Fitting a nanobody to a Vibrio DUF4286 protein

How does a binder grip a surface where oily side chains sit among charged ones? Covering methionines and aromatic rings is usually favourable, but covering a neighbouring carboxylate strips away its water, a cost that a polar partner must repay. A largely helical site on a DUF4286 domain-containing protein from Vibrio poses this problem to a nanobody.

The target: MILYEVNLSISNEIADDYMAWLKPHIQAMLKFEGFIKAELYQNTEQEDDKTNIVASYYVDNEDNLQAYINEMSADMRADGIKRFGDKCVATRRILKLTNTYTSGDNSAHI

The starting nanobody: QVQLVESGGALVQPGGSLRLSCAASGFTFPINLVRWYRQAPGKEREWVAGIIPILDSKSYEDSVEGRFTISRDDARNTVYLQMNSLKPEDTAVYYCAAVTLRRGGGAYVYWGQGTQVTVSS

Backbone model:
Amino acid sequence: MILYEVNLSISNEIADDYMAWLKPHIQAMLKFEGFIKAELYQNTEQEDDKTNIVASYYVDNEDNLQAYINEMSADMRADGIKRFGDKCVATRRILKLTNTYTSGDNSAHI
Amino acid sequence: QVQLVESGGALVQPGGSLRLSCAASGFTFPINLVRWYRQAPGKEREWVAGIIPILDSKSYEDSVEGRFTISRDDARNTVYLQMNSLKPEDTAVYYCAAVTLRRGGGAYVYWGQGTQVTVSS
């Protein structure tokens, strides 16, 4: 399992418009091979003029994520850049799931 | 079995218009992105326009924006490039490419054979 995190710093003046664009964009991302689910998080520590959002995509393996990055990601980003310019800044990281722990899960002690 | 076929290339005068077609057949899986490229003699192939079908999101190279329009017809599995106000520098072989992200990993890029556009008086 791969976690693809997109960290968005959005000017408050365009935040509502950005979110209206982002939600169908996320649904489109979930149509790509290996994209399983997505979660939106709002950072509870906010700047006065910014809304900070994390879009977290769960991808089944690195090959499927790399295929998206190599062949699709520039085209998917271009639409957002054309609409919103520098009023939204995005940074990205890729994390590999190594371990999962749950409350009361004794298998996590081996 | 999977095939892309471009058509609509012709000889046209400057200021004229053409519509190129990219017909897809044999695809049993979604096409995630369609792009138009062009290649003039002695030059590298260059990107012209792209469409993401599920978003109807369209993008254009700066020199063609406002003159060219990419569109799609799902009933015919065809993507179009409407080219208006054609200039001699638009002379090239035009190619369509389809990008698919398929189960089992990786991306596949499928190319057509190209169609010749010549803009000349």

Every structure and binding effect here is computed, and none is measured. Numbering runs sequentially along each chain and follows no antibody scheme. Mutations are always in the binder, and each round applies them to the incumbent, the best design so far.

Is there any binding benefit from p.Val99Tyr, p.Leu101Tyr, p.Arg102Lys and p.Gly105Tyr?

Result: None; the set is a predicted liability. In the incumbent's third binding loop, CDR3, Leu101 nestles among target Phe32, Ala67, Tyr68 and Met72, while the backbone of binder Gly105 hydrogen-bonds to target Asn64. The variant cannot be placed reliably. Three new rings may crowd the loop, but no single mutation can be blamed.

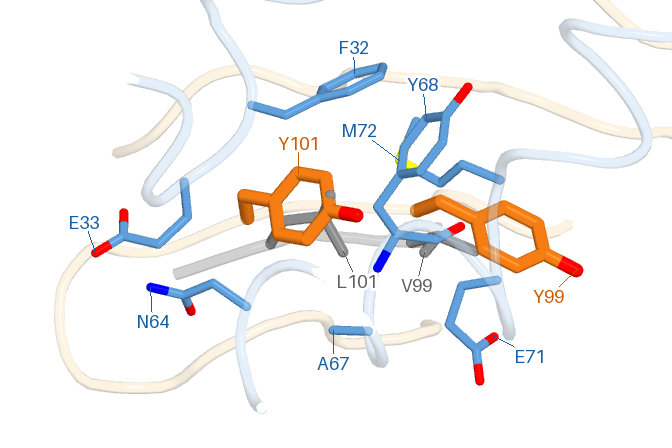
Binder p.Leu101Tyr and p.Val99Tyr, old side chains gray and new ones orange, with target residues including Phe32, Tyr68, Glu71 and Met72 in blue. Here and below, any dashes link polar atoms that lie close in one sampled model; the text counts only contacts that most of the models share.

Do p.Asn32Asp, p.Leu33Ala, p.Leu55Pro and p.Gly105Arg reduce affinity for the target?

Result: Yes, predicted affinity decreases. In CDR1, binder Asn32 and Leu33 both lean on target Met72, and in CDR2, Leu55 covers target Ala28 and Met76. The variant's position is uncertain, but trading two leucines for alanine and proline plausibly removes useful nonpolar surface.

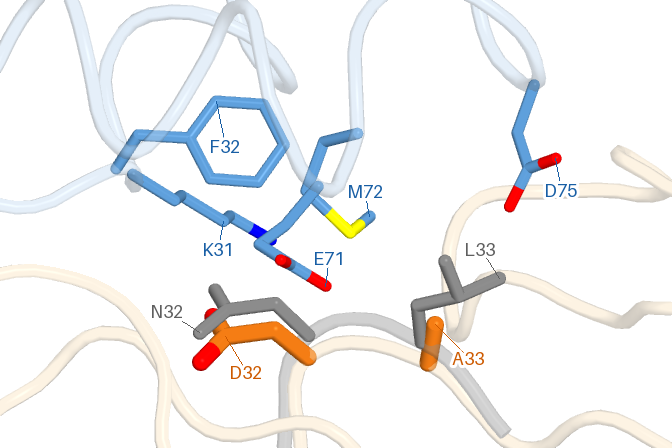
Binder p.Asn32Asp and p.Leu33Ala beside target Phe32, Met72 and Asp75.

The pair p.Ser57Glu and p.Ser59Asn would impair recognition of the target. True?

Result: Not true; modelled recognition improves greatly, and this becomes the incumbent. Binder Ser57 hydrogen-bonds to target Asp79, whereas the longer Glu57 bonds to target His25 and rests against both residues. Binder Ser59 only grazes target Asp75, but Asn59 settles on target Ala78. Binder Leu55 also gains target Pro24 and His25. These gains apparently outweigh bringing a negative charge near Asp79, although the two mutations' shares cannot be separated.

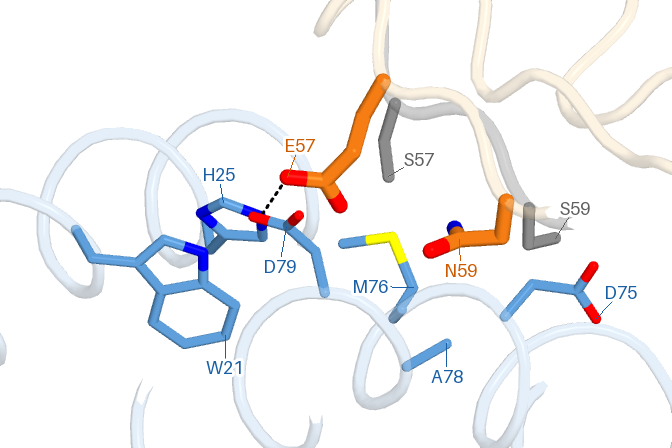
Binder p.Ser57Glu and p.Ser59Asn with target His25, Ala78 and Asp79.

If the incumbent acquires p.Leu33Ile and p.Lys58Thr, which way does binding move?

Result: Probably nowhere; the prediction stays about flat, and the incumbent stands. Either isomer at binder position 33 touches target Met72 and Asp75, and neither residue at 58 holds a lasting contact. Binder Val99 gains target Met72 and binder Leu101 gains target Phe35, perhaps offset by binder Leu55 leaving target Met76.

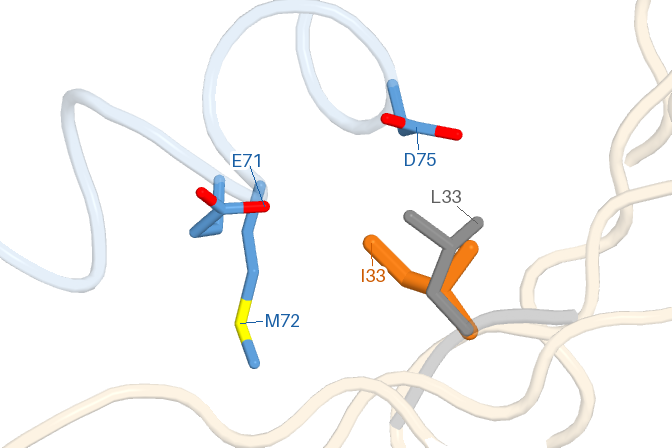
Binder p.Leu33Ile next to target Glu71, Met72 and Asp75.

Is complex formation favoured or disfavoured by p.Asn32Asp, p.Ile54Val, p.Glu57Gly and p.Gly105Arg?

Result: Strongly disfavoured, in the model. Binder Asp32 and Val54 keep their predecessors' packing partners, and position 105 has no steady partner before or after. Glycine at 57, however, gives up the hydrogen bond to target His25, and binder Leu55 loses target Pro24 and His25. Undoing those recent gains is the likeliest cause.

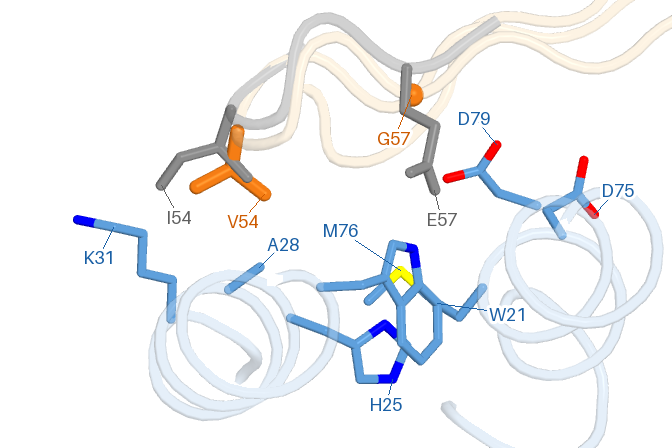
Binder p.Glu57Gly and p.Ile54Val with target His25, Ala28, Lys31 and Asp79.

Do p.Glu57Tyr, p.Arg103Tyr, p.Gly106Met and p.Ala107Asn hurt binding?

Result: Yes, they hurt predicted binding badly. The set removes both the glutamate that bonds to target His25 and the arginine that forms a salt bridge with target Glu33. No dependable complex emerges, possibly because neutral tyrosine is a poor substitute for either charged group.

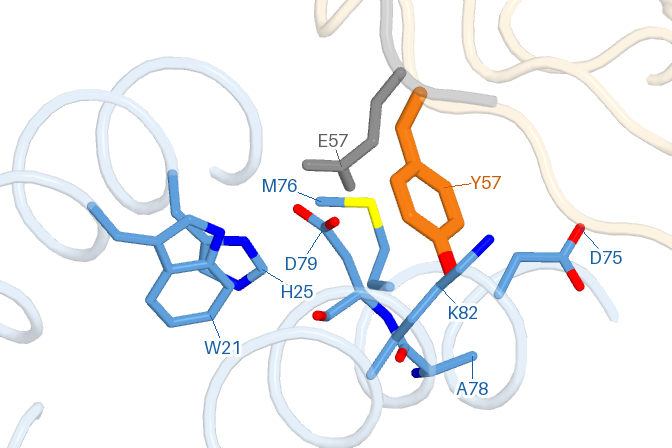
Binder p.Glu57Tyr near target Trp21, His25 and Asp79.

Does binding gain anything from p.Asn32Ile, p.Leu101Lys, p.Arg102Tyr and p.Arg103His?

Result: Nothing; they are a large predicted liability. The new contacts cannot be trusted, but the old ones suggest a reason. Lysine brings a charge to where binder Leu101 meets target Phe32, Tyr68 and Met72, and histidine, shorter than arginine and mostly neutral, is unlikely to keep the bridge to target Glu33.

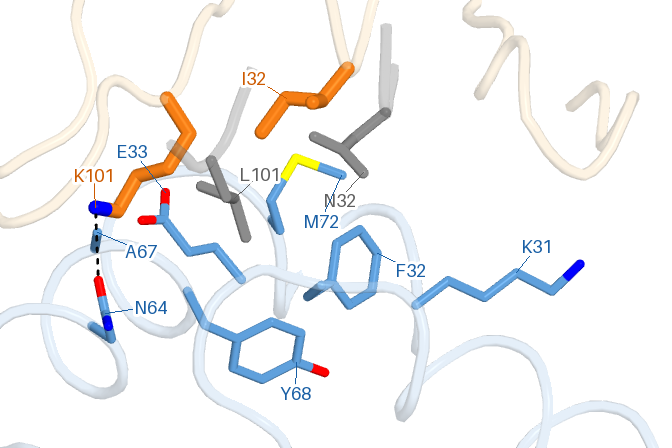
Binder p.Leu101Lys and p.Asn32Ile among target Phe32, Tyr68 and Met72.

Is affinity reduced by p.Leu33Ile, p.Ile52Val, p.Lys58Thr and p.Gly105Ala?

Result: No, computed affinity increases, and all four enter the incumbent. Binder Ile33 keeps target Met72 and Asp75, the smaller binder Val52 keeps target Asp75 and Met76, and binder Thr58 makes a backbone hydrogen bond to target Lys82. Binder Leu101 adds target Phe35 and Asn64, although binder Arg103 lets go of target Glu33. Since the mutations at 33 and 58 are neutral as a pair, the gain seems to need Val52, Ala105 or both. Ala105 has no steady contact, so any effect it has may be on loop shape.

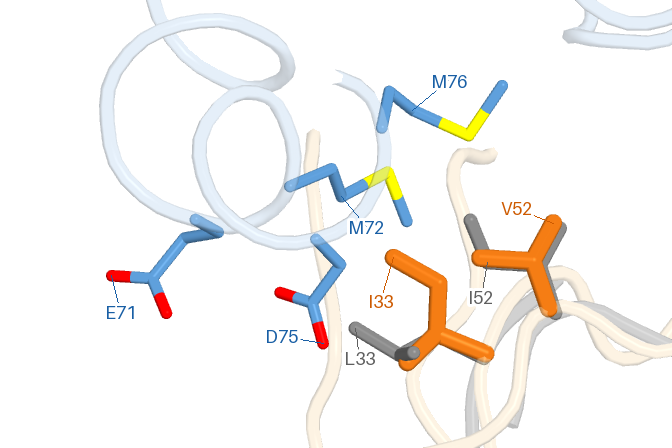
Binder p.Leu33Ile and p.Ile52Val against target Met72, Asp75 and Met76.

True or false: p.Leu55Tyr with p.Arg102Lys would impair recognition?

Result: True; recognition is expected to suffer severely. Binder Leu55 fits against target Pro24, His25 and Ala28, while binder Arg102 merely brushes target Glu33 and Asn64. The variant finds no convincing placement. A tyrosine ring may fit that helix face poorly, though the lysine could also contribute.

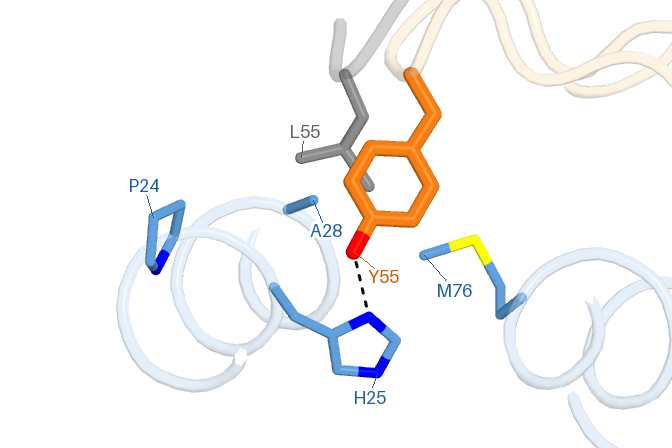
Binder p.Leu55Tyr beside target Pro24, His25, Ala28 and Met76.

Suppose the incumbent takes on p.Ile33Thr and p.Glu57Arg. Where does binding go?

Result: Sharply downward, by prediction. Binder Arg57 looks attractive, replacing repulsion from target Asp79 with a salt bridge and bonding to the backbone of target Trp21. Binder Thr33 still meets target Met72 and Asp75, while binder Leu101 loses target Asn64. These contacts do not explain so large a fall, and they show that a new salt bridge guarantees little.

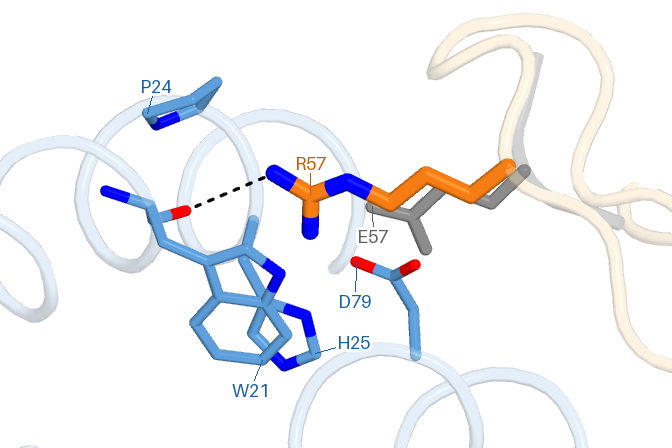
Binder p.Glu57Arg with target Trp21, His25 and Asp79.

Do p.Val99Trp and p.Tyr108Ile favour or disfavour complex formation?

Result: They favour it in the model, and both join the incumbent. Binder Val99 touches target Met72, whereas Trp99 lies against target Glu71, whose side-chain carbons a broad ring can cover. Position 108 has no stable contact either way. Binder Asn32 gains a hydrogen bond to the backbone of target Lys31, and binder Arg102 a salt bridge with target Glu33, suggesting that the pair helps the loops settle.

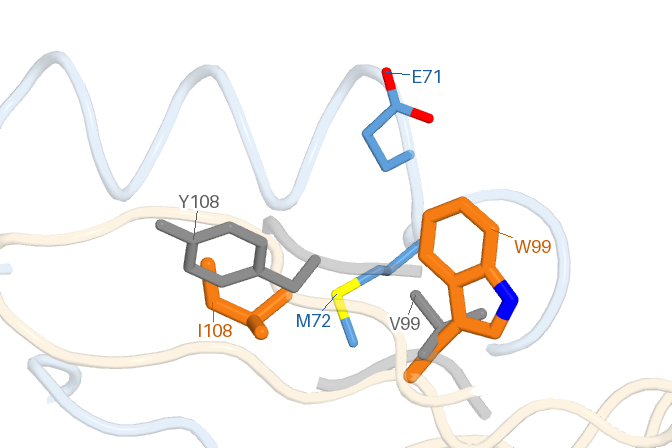
Binder p.Val99Trp and p.Tyr108Ile with target Glu71 and Met72.

Is binding hurt by p.Glu57Asp and p.Arg102Asn?

Result: Yes, the predicted damage is large. Binder Asp57, one carbon shorter than glutamate, loses target His25 yet stays near the like charge of target Asp79, apparently keeping the cost without the reward. Binder Asn102 cannot maintain the salt bridge to target Glu33, and binder Leu101 slips off target Ala67 and Tyr68. Either mutation may be responsible.

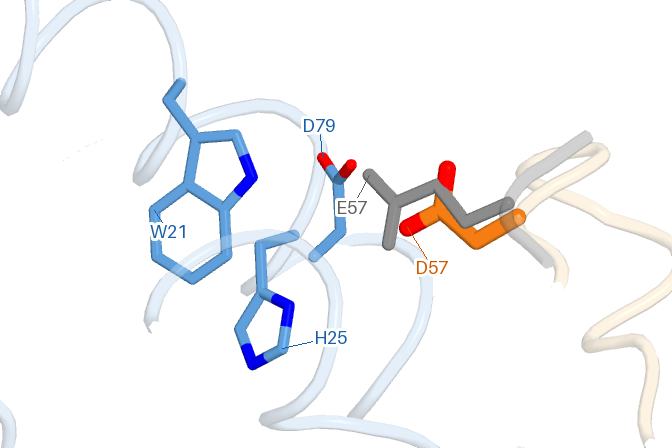
Binder p.Glu57Asp near target Trp21, His25 and Asp79.

Is there any benefit in p.Asn32Ser, p.Ile54Leu, p.Leu55Tyr and p.Thr100Val?

Result: None; they are a heavy liability for computed binding. Binder Asn32 bonds to the backbone of target Lys31, and binder Ile54 and Leu55 share target Ala28. With no reliable pose, we can only infer that a shorter serine or reshaped CDR2 side chains spoil that fit.

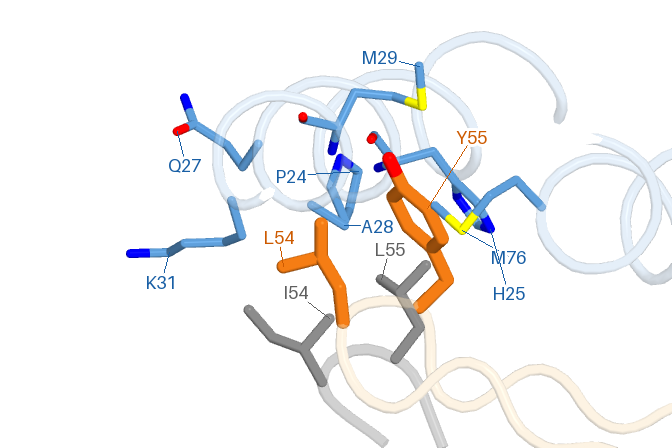
Binder p.Leu55Tyr and p.Ile54Leu, overlaid on the incumbent's pose, with target Pro24, His25, Ala28 and Lys31.

Do p.Thr100Asn and p.Arg103Lys lower affinity?

Result: Yes, predicted affinity drops steeply. Binder Thr100 hardly reaches target Met72, but in this incumbent Arg103 has a salt bridge with target Asp60 and a backbone hydrogen bond to target Glu33. Lysine keeps the charge but may lack arginine's reach and forked bonding geometry. The variant's arrangement is unresolved, so Asn100 remains a suspect too.

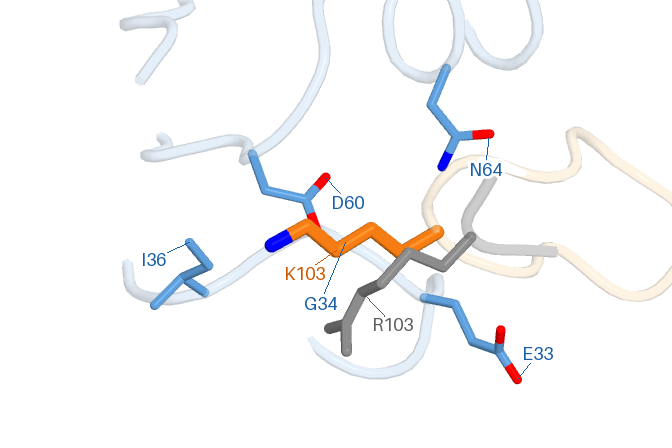
Binder p.Arg103Lys, overlaid on the incumbent's pose, near target Glu33 and Asp60.

Together, p.Ile33Leu, p.Leu55Pro, p.Glu57Gly and p.Val109Thr would impair recognition. True?

Result: True; modelled recognition is much impaired. Binder Leu33 keeps the same partners, and position 109 stays out of contact. Binder Pro55 and Gly57 abandon the target helix bearing Pro24, His25 and Ala28, while binder Asn32 and Ile54 lose target Lys31. A new salt bridge from binder Asp56 to target Arg83 and a hydrogen bond from binder Trp99 to target Glu71 apparently cannot compensate.

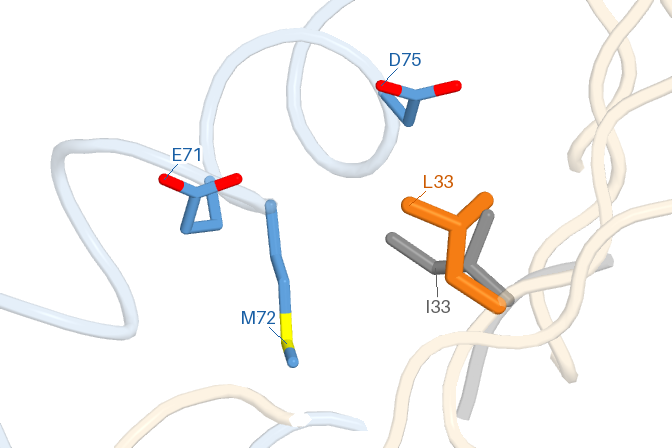
Binder p.Ile33Leu beside target Glu71, Met72 and Asp75.

Were the incumbent to acquire p.Phe29Tyr and p.Ile33Leu, which direction would binding take?

Result: Far downward, the model suggests. Binder Phe29 only skims target Glu33, binder Ile33 rests on target Met72 and Asp75, and the variant has no clear docking position. Leucine at 33 is tolerated in earlier incumbents, which casts suspicion on the new hydroxyl at 29, but the contacts offer no explanation.

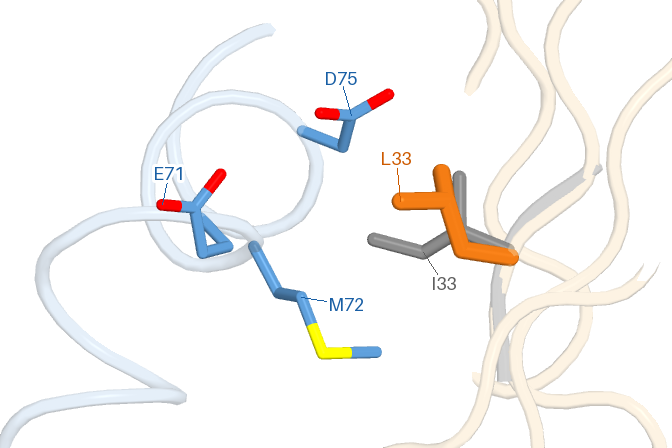
Binder p.Ile33Leu, overlaid on the incumbent's pose, with target Glu71, Met72 and Asp75.

Is the complex favoured or disfavoured by p.Val52Ile, p.Leu55Val, p.Glu57Tyr and p.Trp99Leu?

Result: Heavily disfavoured, by prediction. The set alters both binder residues touching target His25, Leu55 and Glu57, and removes the ring lying on target Glu71. No trustworthy structure results, perhaps because CDR2 and CDR3 lose support at once.

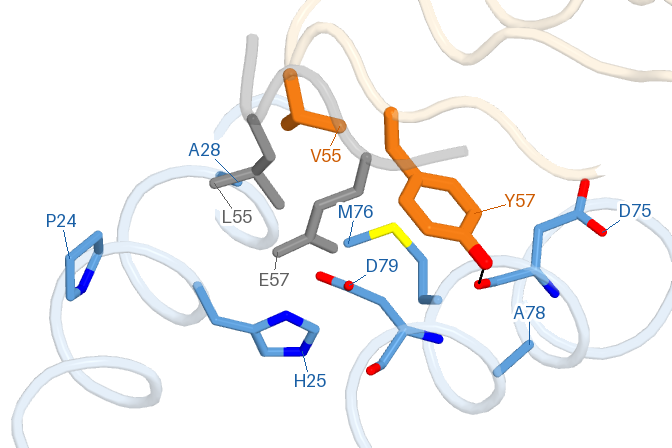
Binder p.Glu57Tyr and p.Leu55Val with target Pro24, His25, Ala28 and Asp79.

Does p.Arg35Gly with p.Arg102Lys hurt binding?

Result: Yes, expected binding is far weaker. Binder Arg35 pairs with target Asp75 and hydrogen-bonds to the backbone of target Glu71, and glycine has no side chain to do either. Lysine at 102 may also disturb the bridge to target Glu33. Both ideas are inferences, as the variant cannot be positioned with confidence.

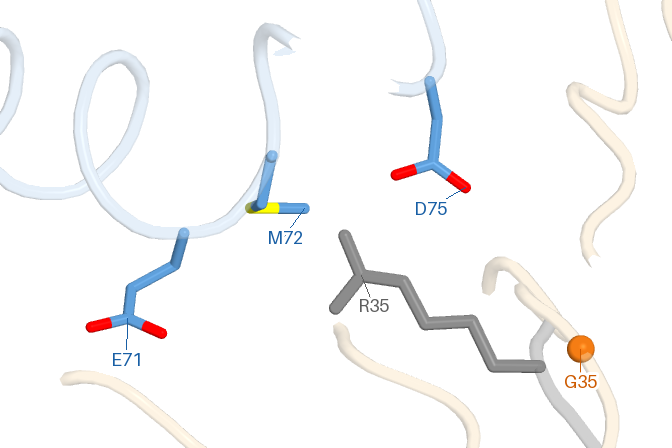
Binder p.Arg35Gly, overlaid on the incumbent's pose, near target Glu71, Met72 and Asp75.

Do p.Arg35Val and p.Gly50Lys bring any binding benefit?

Result: None; they are a major predicted liability. Valine removes the arginine's salt bridge to target Asp75. Binder Gly50 lies at the edge of that same aspartate, but a lysine there does not rescue the design, perhaps for lack of room. The bound geometry is too uncertain to tell.

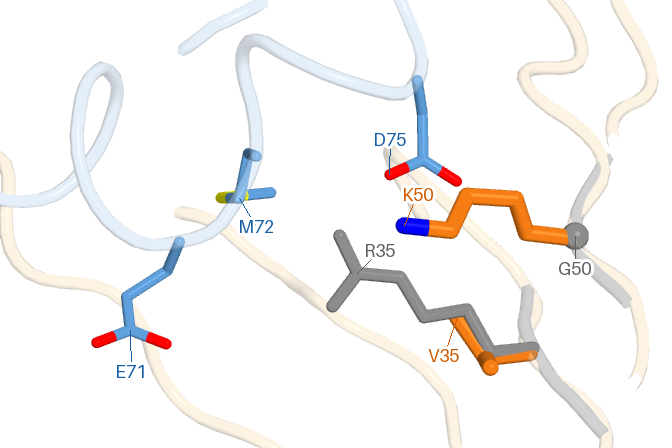
Binder p.Arg35Val and p.Gly50Lys, overlaid on the incumbent's pose, with target Glu71, Met72 and Asp75.

The best design overall carries p.Leu33Ile, p.Ile52Val, p.Ser57Glu, p.Lys58Thr, p.Ser59Asn, p.Val99Trp, p.Gly105Ala and p.Tyr108Ile. It is predicted to bind far better than the starting nanobody, with a confidently modelled interface.

Its sequence: QVQLVESGGALVQPGGSLRLSCAASGFTFPINIVRWYRQAPGKEREWVAGIVPILDETNYEDSVEGRFTISRDDARNTVYLQMNSLKPEDTAVYYCAAWTLRRGAGAIVYWGQGTQVTVSS

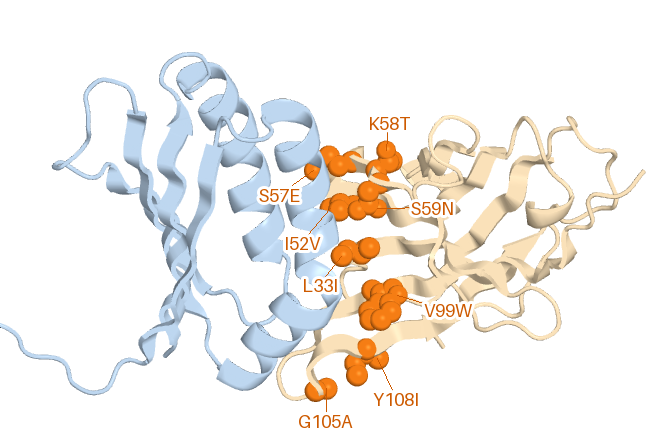
The whole final complex, with the target pale blue, the binder pale orange and side chains that differ from the start as orange spheres.

What, then, does this target want? The predictions favour aliphatic side chains on its nonpolar patches: binder Leu101 among target Phe32, Phe35, Tyr68 and Met72, binder Ile33 and Val52 on the target's Met72 and Met76, and binder Leu55 against target Pro24, His25 and Ala28. They also favour binder Trp99 over target Glu71, at least alongside binder Ile108.

Around that packing, they favour polar groups of the appropriate reach. Binder Glu57 extends to target His25, with binder Asn59 resting on target Ala78, and binder Asn32 bonds to the backbone of target Lys31. Binder arginines 35, 102 and 103 answer target Asp75, Glu33 and Asp60, respectively.

They disfavour designs that replace Glu57, exchange Leu55 or Leu101, or give up those arginines, even for lysine. Because every round changes several residues, these warnings apply most firmly to the combinations tried.